# Fitting a nanobody to a phosphotransferase IIA component

The surface in front of us is made of helices. One stretch is largely polar, with a histidine, a serine and several amide side chains, and beside it lie methionines, an aspartate and an arginine. It belongs to the lichenan-specific phosphotransferase enzyme IIA component from Clostridium, and our binder is a nanobody that covers it mainly with its CDR2 and CDR3 loops.

Here is the target: MEETVLNLIMHTGEARMYAAEAISSAKSNDYIKAKKLIQKANEELGYAHNSQSSIIQGEKEKENNEISLLLMHGEDHLMTVMLFIDIAREIVEVYEKFSNI

And here is the starting nanobody: QVQLQESGGGLVQAGGSLRLSCAASGRTSSISEMGWFRQAPGTEREFVAAILWRYEATYYADSVKGRFTISIDKAKNTVYLQMNSLKPEDTAVYYCAASNGYNLLLRADYWGQGTQVTVSS

Folding the sequences together gives this model.
């Protein structure tokens, strides 16, 4: 349980880092690297989602309110990073379109 | 408003296969995750499989791992459940579900009407 929560936090952190690096790469006109970094961010988000799903399945077996609060926190982390990746992808796209003008 | 339409249920012998489909229509741009739940008579609805829409990450209930495969066709807004090596215990009504931003196990915003899967011994 605690190990799975740590994996959730770690993978959301990695996803956020890759998305931020994607923006930086787009600022430097390296759009191939930027798109690869968005892909890595999505892969890390997938690992985080799998960790969260494992926690949720364990929660249903135990019926523990304290664990439910931990799941809410993990959901907020995932939703926040999902939004950031979506925005980062749009920002990369804007930089690429601007370079073609 | 999102509508989910399931198809592909039926009767099959143990060891056989079925493929379920669920087409989403309406305001589907907000869907973040789709998946399948099932309910046998006298039991609670239980999770089967889910797939995240954007990056296609998958998650399975332990009881179906290795036998069921969830996949998605984004162009058709359709999720599939390939069910192999079916057992009588897989007999249930299978429901398609979709979520707007939450993990599907925490909250399903939309439900289909269900499709019956019956596995005979």
């Amino acid at each position: 349980m605690e190990e799975t929560v740590l994996n959730l936090i770690m993978h959301t952190g990695e996803a956020r880092m890759y998305a931020a690096e994607a923006i930086s790469s787009a600022k430097s006109n390296d759009y191939i690297k930027a798109k690869k970094l968005i892909q890595k961010a999505n892969e890390e988000l997938g690992y985080a989602h799998n960790s969260q799903s494992s926690i949720i399945q364990g929660e249903k077996e135990k019926e523990n309110n304290e664990i439910s609060l931990l799941l809410m926190h993990g959901e907020d982390h995932l939703m926040t990073v999902m939004l950031f990746i979506d925005i980062a992808r749009e920002i990369v796209e804007v930089y690429e379109k601007f370079s073609n003008i | 408003q999102v509508q989910l339409q399931e198809s592909g249920g039926g009767l099959v012998q143990a060891g056989g296969s079925l493929r379920l489909s669920c087409a989403a229509s309406g305001r589907t741009s907000s869907i973040s995750e789709m998946g399948w739940f099932r309910q046998a008579p006298g039991t609670e609805r239980e999770f089967v499989a889910a797939i995240l829409w954007r990056y296609e990450a998958t998650y399975y209930a332990d009881s179906v791992k290795g036998r069921f495969t969830i996949s998605i066709d984004k162009a058709k807004n359709t999720v599939y459940l390939q069910m192999n090596s079916l057992k009588p215990e897989d007999t249930a009504v299978y429901y398609c579900a979709a979520s707007n931003g939450y993990n599907l196990l925490l909250r399903a915003d939309y439900w289909g009407q269900g499709t019956q899967v019956t596995v005979s011994s």

Every structure and outcome we discuss is computed, and none is measured. Numbering runs sequentially along each chain, without an antibody scheme. Each round edits the running best and is judged against it.

## CDR2 and its neighbors

We begin with Leu52Tyr/Arg54Asn/Gly101Lys, which seems to diminish predicted affinity. In CDR2, Leu52 rests on the target's His49 and Arg54 forms a salt bridge with its Asp86, while Gly101 in CDR3 only grazes the target. The variant has no reliable pose. Losing the salt bridge could matter, as could the added bulk, but we cannot separate the edits. We keep the starting design.

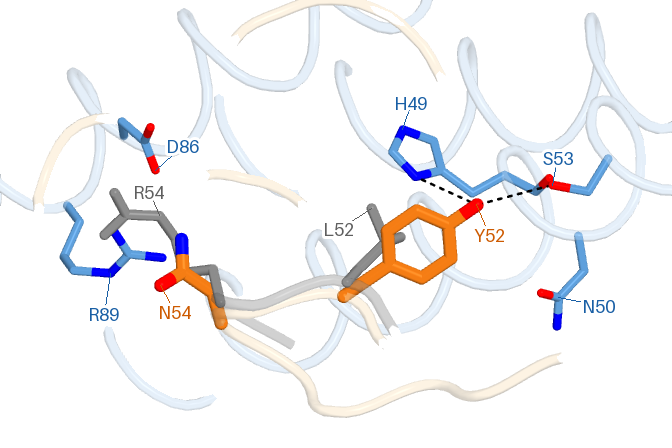
Leu52Tyr and Arg54Asn near the target's His49, Asp86 and Arg89, with old side chains gray, new ones orange and target residues blue. Here and below, any dashes link polar atoms that lie close in one sampled model; some don't hold up in repeat predictions, and the text doesn't count them.

Here's the takeaway for Tyr59Gln, also in CDR2: predicted binding improves. The tyrosine lies against the target's Ser53, whereas glutamine hydrogen-bonds to it, a natural pairing of amide and hydroxyl. The loop's other contacts change too. Arg54 gains a backbone hydrogen bond to the target's Arg89, and Tyr55 reaches Ile85 and the backbone of Met82, although the binder's Glu33 and Ala57 lose some packing. This becomes the running best.

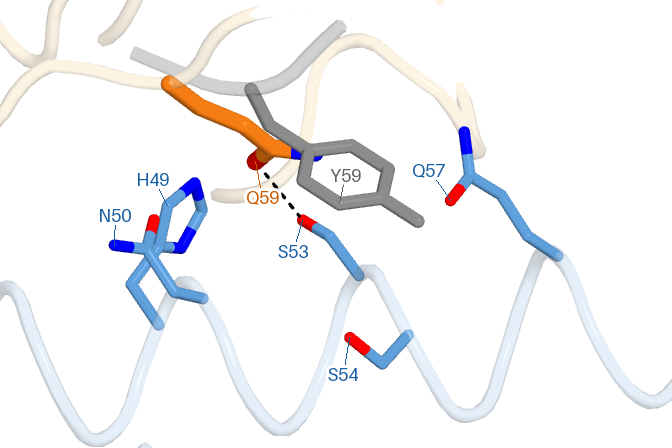
Tyr59Gln beside the target's Asn50, Ser53 and Gln57.

## The methionines, Asp86 and the polar stretch

It seems from the prediction that the Tyr102Leu variant binds the target far less strongly than the running best. This CDR3 tyrosine covers the target's Met79 and Met82, and its backbone hydrogen-bonds to His49. With leucine, no dependable pose emerges. Leucine ordinarily suits methionines, so the contacts don't explain the drop. Tyrosine stays.

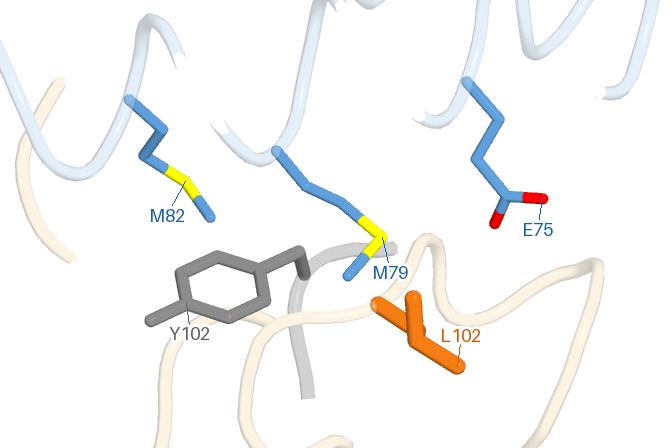
Tyr102Leu near the target's Glu75, Met79 and Met82.

Back in CDR2, Arg54Gln seems to diminish predicted affinity sharply. Arginine leans on the target's Asp86 and pairs with its charge, while the backbone bonds to Arg89. Glutamine, shorter and neutral, hardly reaches either. The likely lesson is that this spot wants both length and positive charge, even with a target arginine nearby. We keep Arg54.

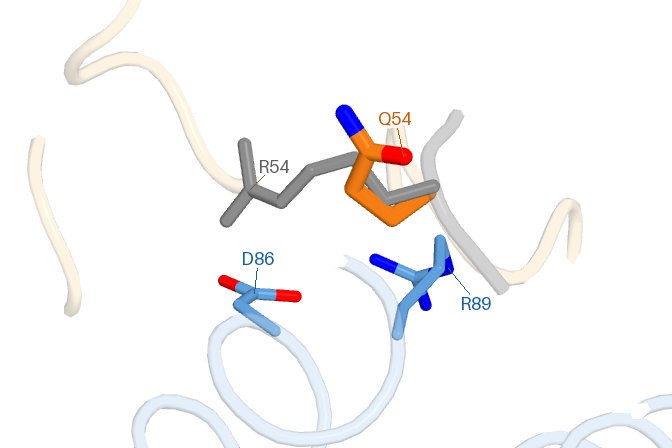
Arg54Gln with the target's Asp86 and Arg89.

The takeaway for Asn103Trp is that predicted binding deteriorates badly. This CDR3 asparagine nestles against the target's His49, Gln52 and Ile56, hydrogen-bonding to Gln52 and Ser53. Tryptophan leaves the model without a convincing pose. Its large ring probably cannot fit there or reproduce the amide's bonds, and we set it aside.

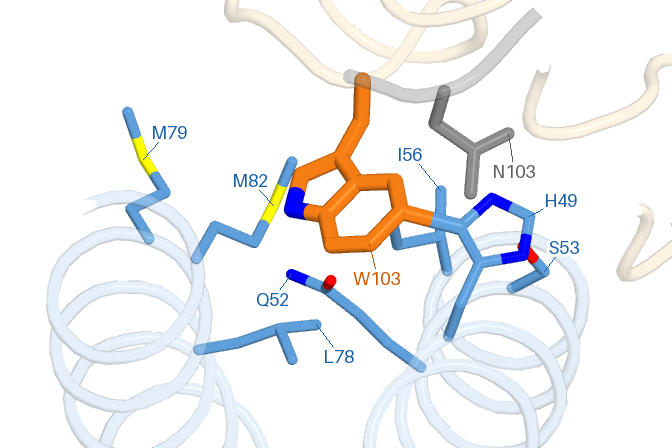
Asn103Trp among the target's His49, Gln52, Ser53 and Ile56.

The Asn103Asp variant is predicted to bind far less strongly than the running best. Again the pose is uncertain, though aspartate is almost the same size as asparagine. It cannot donate a side-chain hydrogen bond, and it brings a charge into a snug site. Size alone is apparently insufficient beside the target's Gln52 and Ser53, and Asn103 remains.

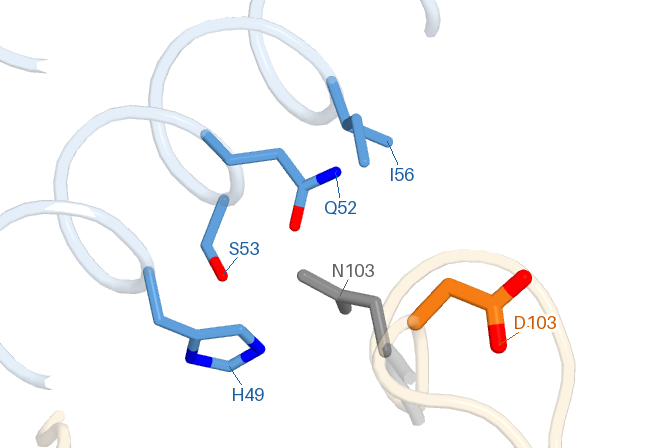
Asn103Asp facing the target's His49, Gln52 and Ser53.

## The rim near Asn50 and the CDR3 contacts

Thr58Asp seems to leave predicted affinity intact. This CDR2 position sits at the rim, and both threonine and aspartate only brush the target's Asn50. The new charge presumably remains in water, with little to gain or lose. We stay with threonine.

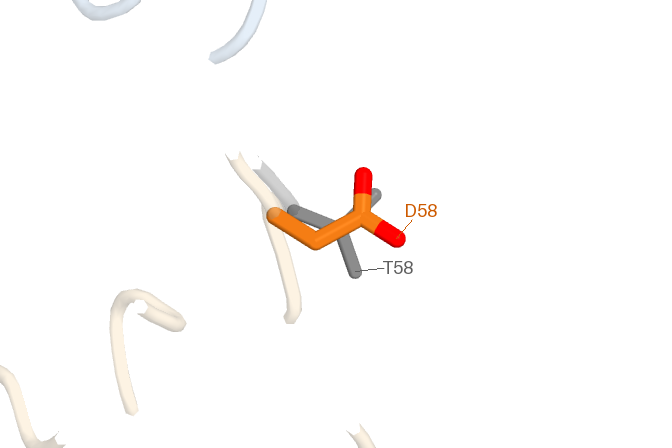
Thr58Asp, with no target residue close enough to draw.

For Tyr102Met, the takeaway is that modelled binding deteriorates. Methionine still lies against the target's Met79 and Met82, but the backbone hydrogen bond to His49 disappears. That may reflect a small change in how CDR3 sits, and it suggests that hydrophobic contact is only part of this position's job. The edit is dropped.

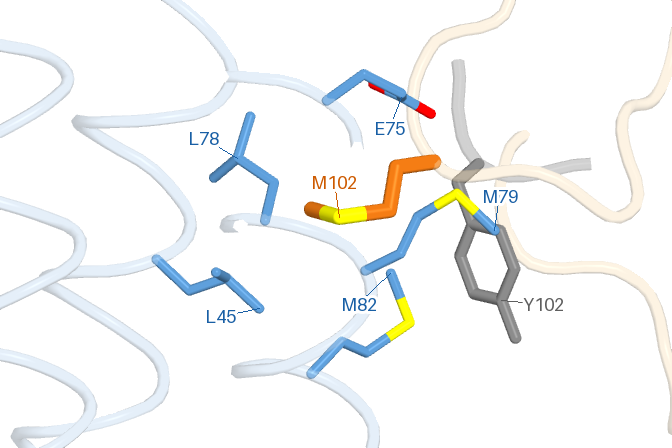
Tyr102Met near the target's Leu78, Met79 and Met82.

It seems that the Ile31Leu/Trp53Val/Asn103Thr variant binds far less strongly than the running best, by prediction. Neither Ile31 in CDR1 nor Trp53 in CDR2 touches the target steadily, and the variant finds no reliable pose. Losing the Asn103 amide is a natural suspect, given the earlier rounds, but the other edits could disturb the loops. None is kept.

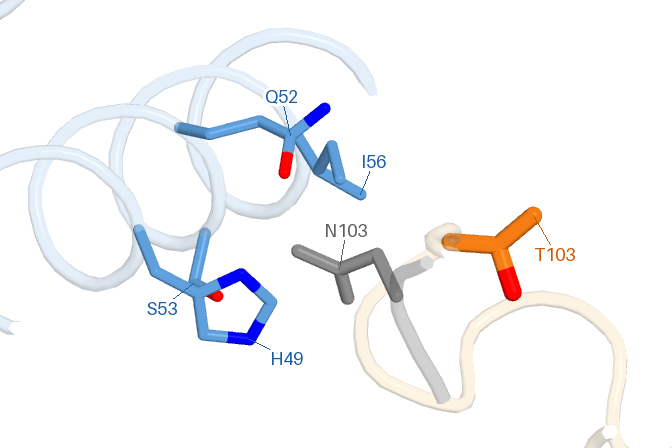
Asn103Thr, laid onto the earlier design's pose, with the target's His49, Gln52, Ser53 and Ile56.

Thr58Pro seems to enhance predicted affinity. Proline skims the target's Asn50 just as threonine does, so the contacts offer no explanation. Its ring restricts the backbone, and one possibility is that it holds CDR2 in a useful shape next to Gln59. Pro58 joins the running best.

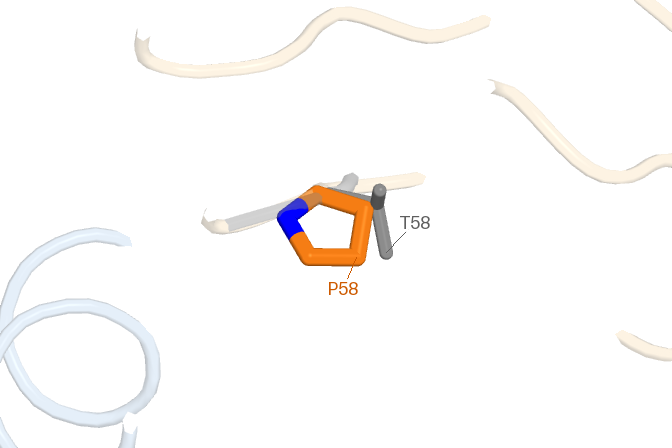
Thr58Pro, shown without target residues because none is near enough.

Next door, the takeaway for Ala57Val is that predicted binding holds steady. Alanine scarcely meets the target's Asn42 and Gly46, and the larger valine settles against both. Meanwhile the binder's Arg54 loses its backbone hydrogen bond to Arg89. The gain and loss may cancel, and we retain alanine.

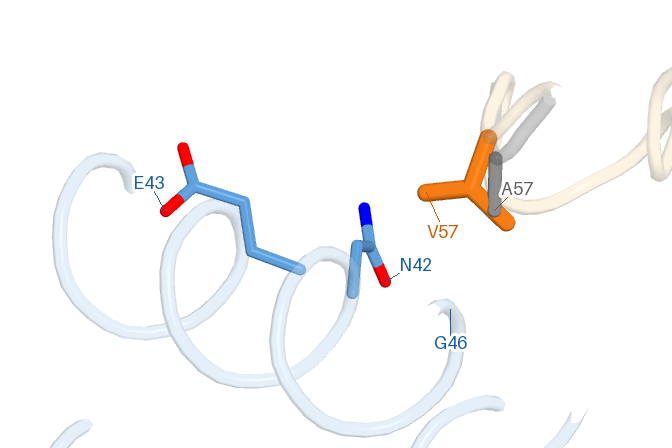
Ala57Val beside the target's Asn42, Glu43 and Gly46.

We now try Tyr102Leu again, and the variant is predicted to bind about as strongly as the running best. Leucine covers the target's Met79 and Met82 as tyrosine does. The same edit fared far worse before, and the only sequence difference is Pro58, in another loop. Perhaps a steadier CDR2 makes CDR3 more forgiving. With no clear gain, we don't adopt it in this round.

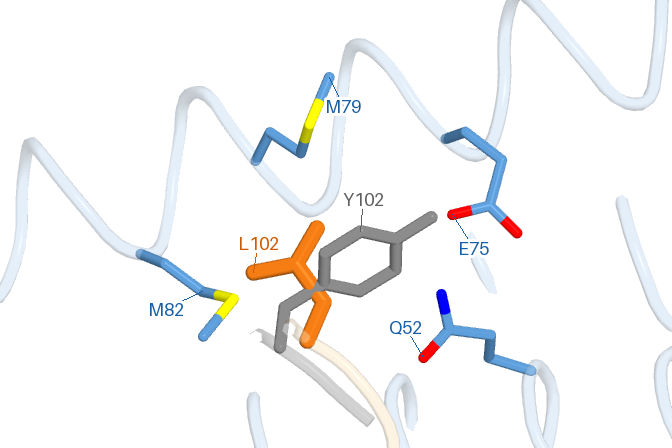
Tyr102Leu with the target's Gln52, Met79 and Met82.

Pro58Ile seems to diminish predicted affinity severely. Isoleucine remains as marginal to the target's Asn50 as proline is, but the binder's Gln59 trades its hydrogen bond to Ser53 for simple packing, and Tyr102 loses touch with Met82. Position 58 therefore appears to act indirectly, by positioning other residues. Proline stays.

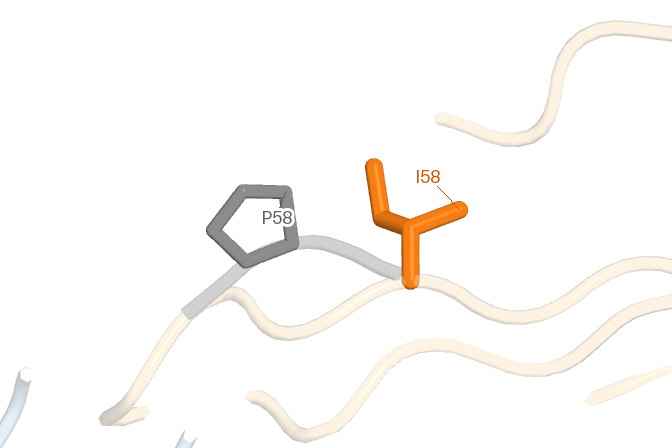
Pro58Ile, with no target residue within drawing distance.

## CDR3 over Met79, Met82 and Ile56

Here's the takeaway for Ser32Asn/Tyr102Leu/Leu106Gln: computed binding improves. Position 32, in CDR1, has no steady target contact before or after. Leu102 keeps the packing on the target's methionines and adds a backbone hydrogen bond to His49. Gln106, in CDR3, rests on Ile56 as leucine did, with a more water-friendly tip. Since Tyr102Leu alone was neutral on this background, the gain seems to need at least one of its companions, but we cannot say which. All three go forward.

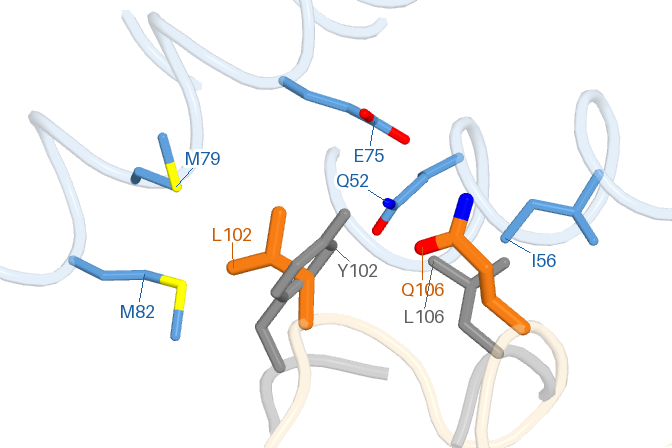
Tyr102Leu and Leu106Gln with the target's Ile56, Met79 and Met82.

It seems that the Leu102Ile variant binds about as strongly as the running best in the model. Isoleucine preserves the backbone bond to the target's His49 and the packing on Met79 and Met82, and also reaches Glu75 and Leu78. The extra contact brings no evident benefit, so either branched side chain appears adequate here. We keep leucine.

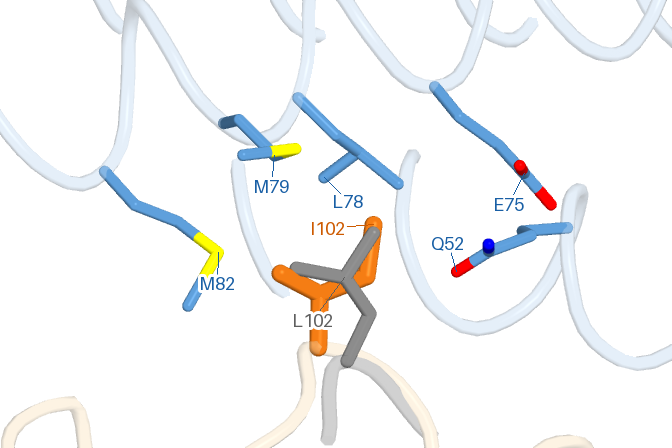
Leu102Ile among the target's Glu75, Leu78, Met79 and Met82.

## CDR2 from Ser53 to Asp86

Gln59Pro seems to diminish predicted affinity greatly. Proline cannot replace the hydrogen bond to the target's Ser53 and makes no steady contact. The pose shifts, bringing the binder's Asn32, Glu33 and Phe47 against the target, while Tyr55 loses its bond to the Met82 backbone and its packing on Ile85 and Asp86. The new contacts apparently fail to compensate, and the edit is discarded.

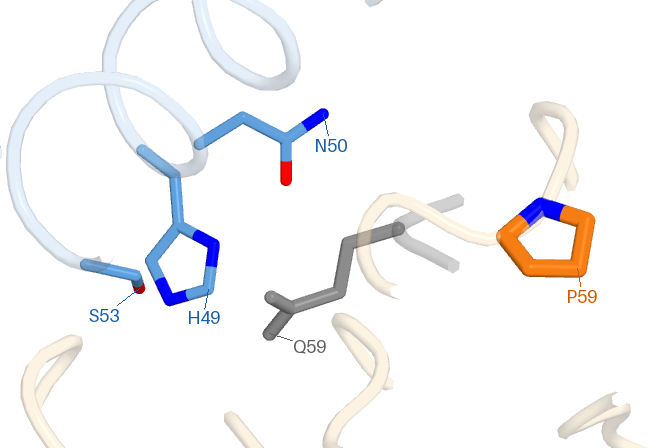
Gln59Pro near the target's His49, Asn50 and Ser53.

For Gln59Tyr, which restores the starting residue, the takeaway is that predicted binding deteriorates steeply. Tyrosine looks well connected, lying on the target's Asn50 and Ser53 and hydrogen-bonding to Gln57 and the Ser54 backbone. Yet the bond to Ser53 is gone, and the binder's Tyr55 no longer presses on Asp86. The ring may seat CDR2 less well despite its added contacts. Glutamine remains.

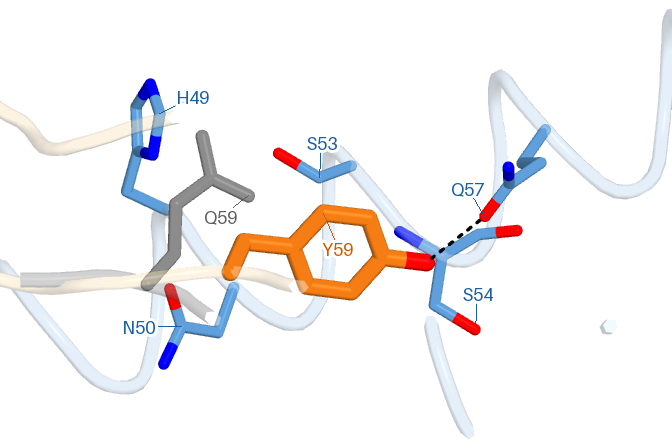
Gln59Tyr with the target's Asn50, Ser53, Ser54 and Gln57.

The Tyr55Pro variant is expected to bind far less strongly than the running best. This CDR2 tyrosine spans the target's Asn42, Leu45, Met82, Ile85 and Asp86, hydrogen-bonding to Asp86 and the Met82 backbone. With proline, the model cannot settle on a pose. Proline removes both the aromatic ring and the hydroxyl, and may also bend the loop, so we keep tyrosine.

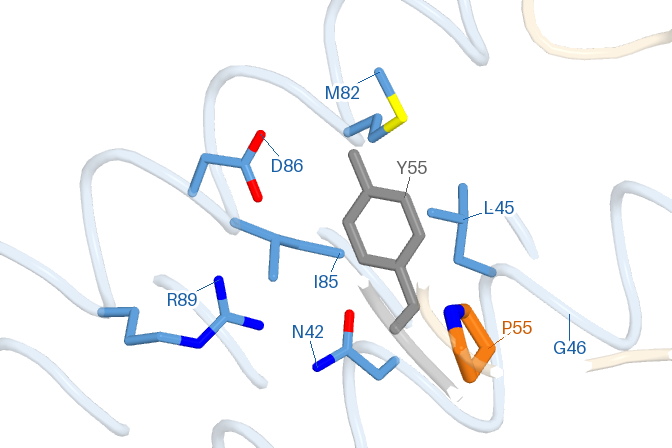
Tyr55Pro amid the target's Asn42, Leu45, Met82, Ile85 and Asp86.

## What this surface wants

The overall best carries Ser32Asn/Thr58Pro/Tyr59Gln/Tyr102Leu/Leu106Gln. It is predicted to bind far better than the start, with a confidently modelled interface.

Its sequence is: QVQLQESGGGLVQAGGSLRLSCAASGRTSSINEMGWFRQAPGTEREFVAAILWRYEAPQYADSVKGRFTISIDKAKNTVYLQMNSLKPEDTAVYYCAASNGLNLLQRADYWGQGTQVTVSS

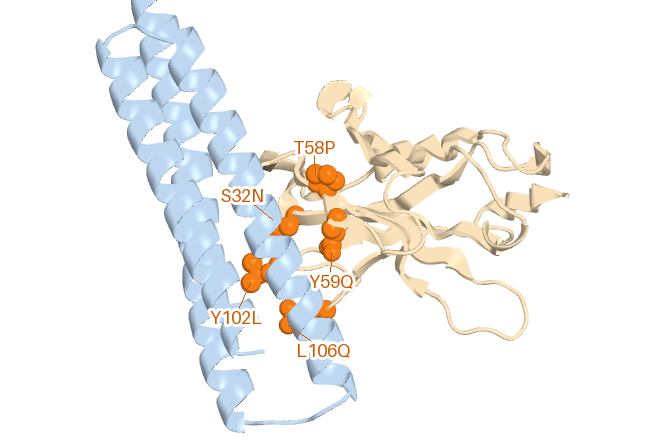
The whole final complex, with the target pale blue, the binder pale orange and side chains that differ from the start as orange spheres.

In CDR2, the predictions favor a long, positive side chain at 54 for the target's Asp86, a tyrosine at 55 bridging Leu45, Met82 and Ile85, and a glutamine at 59 that hydrogen-bonds to Ser53. They also favor proline at 58, probably for loop shape. Leu52 rests on the target's His49, though it is never tested alone.

In CDR3, they favor the small, neutral amide of Asn103 among the target's His49, Gln52 and Ser53. Position 102 suits a hydrophobic side chain over Met79 and Met82, with leucine or isoleucine serving once the rest of the design supports it. The binder's Leu105 and Gln106 complete the cover over Ile56.

The predictions argue against neutralizing 54, putting bulk or negative charge at 103, placing isoleucine at 58, returning to tyrosine at 59, or introducing proline at 55 or 59. On this surface, they favor preserving well-placed polar bonds over simply adding contacts.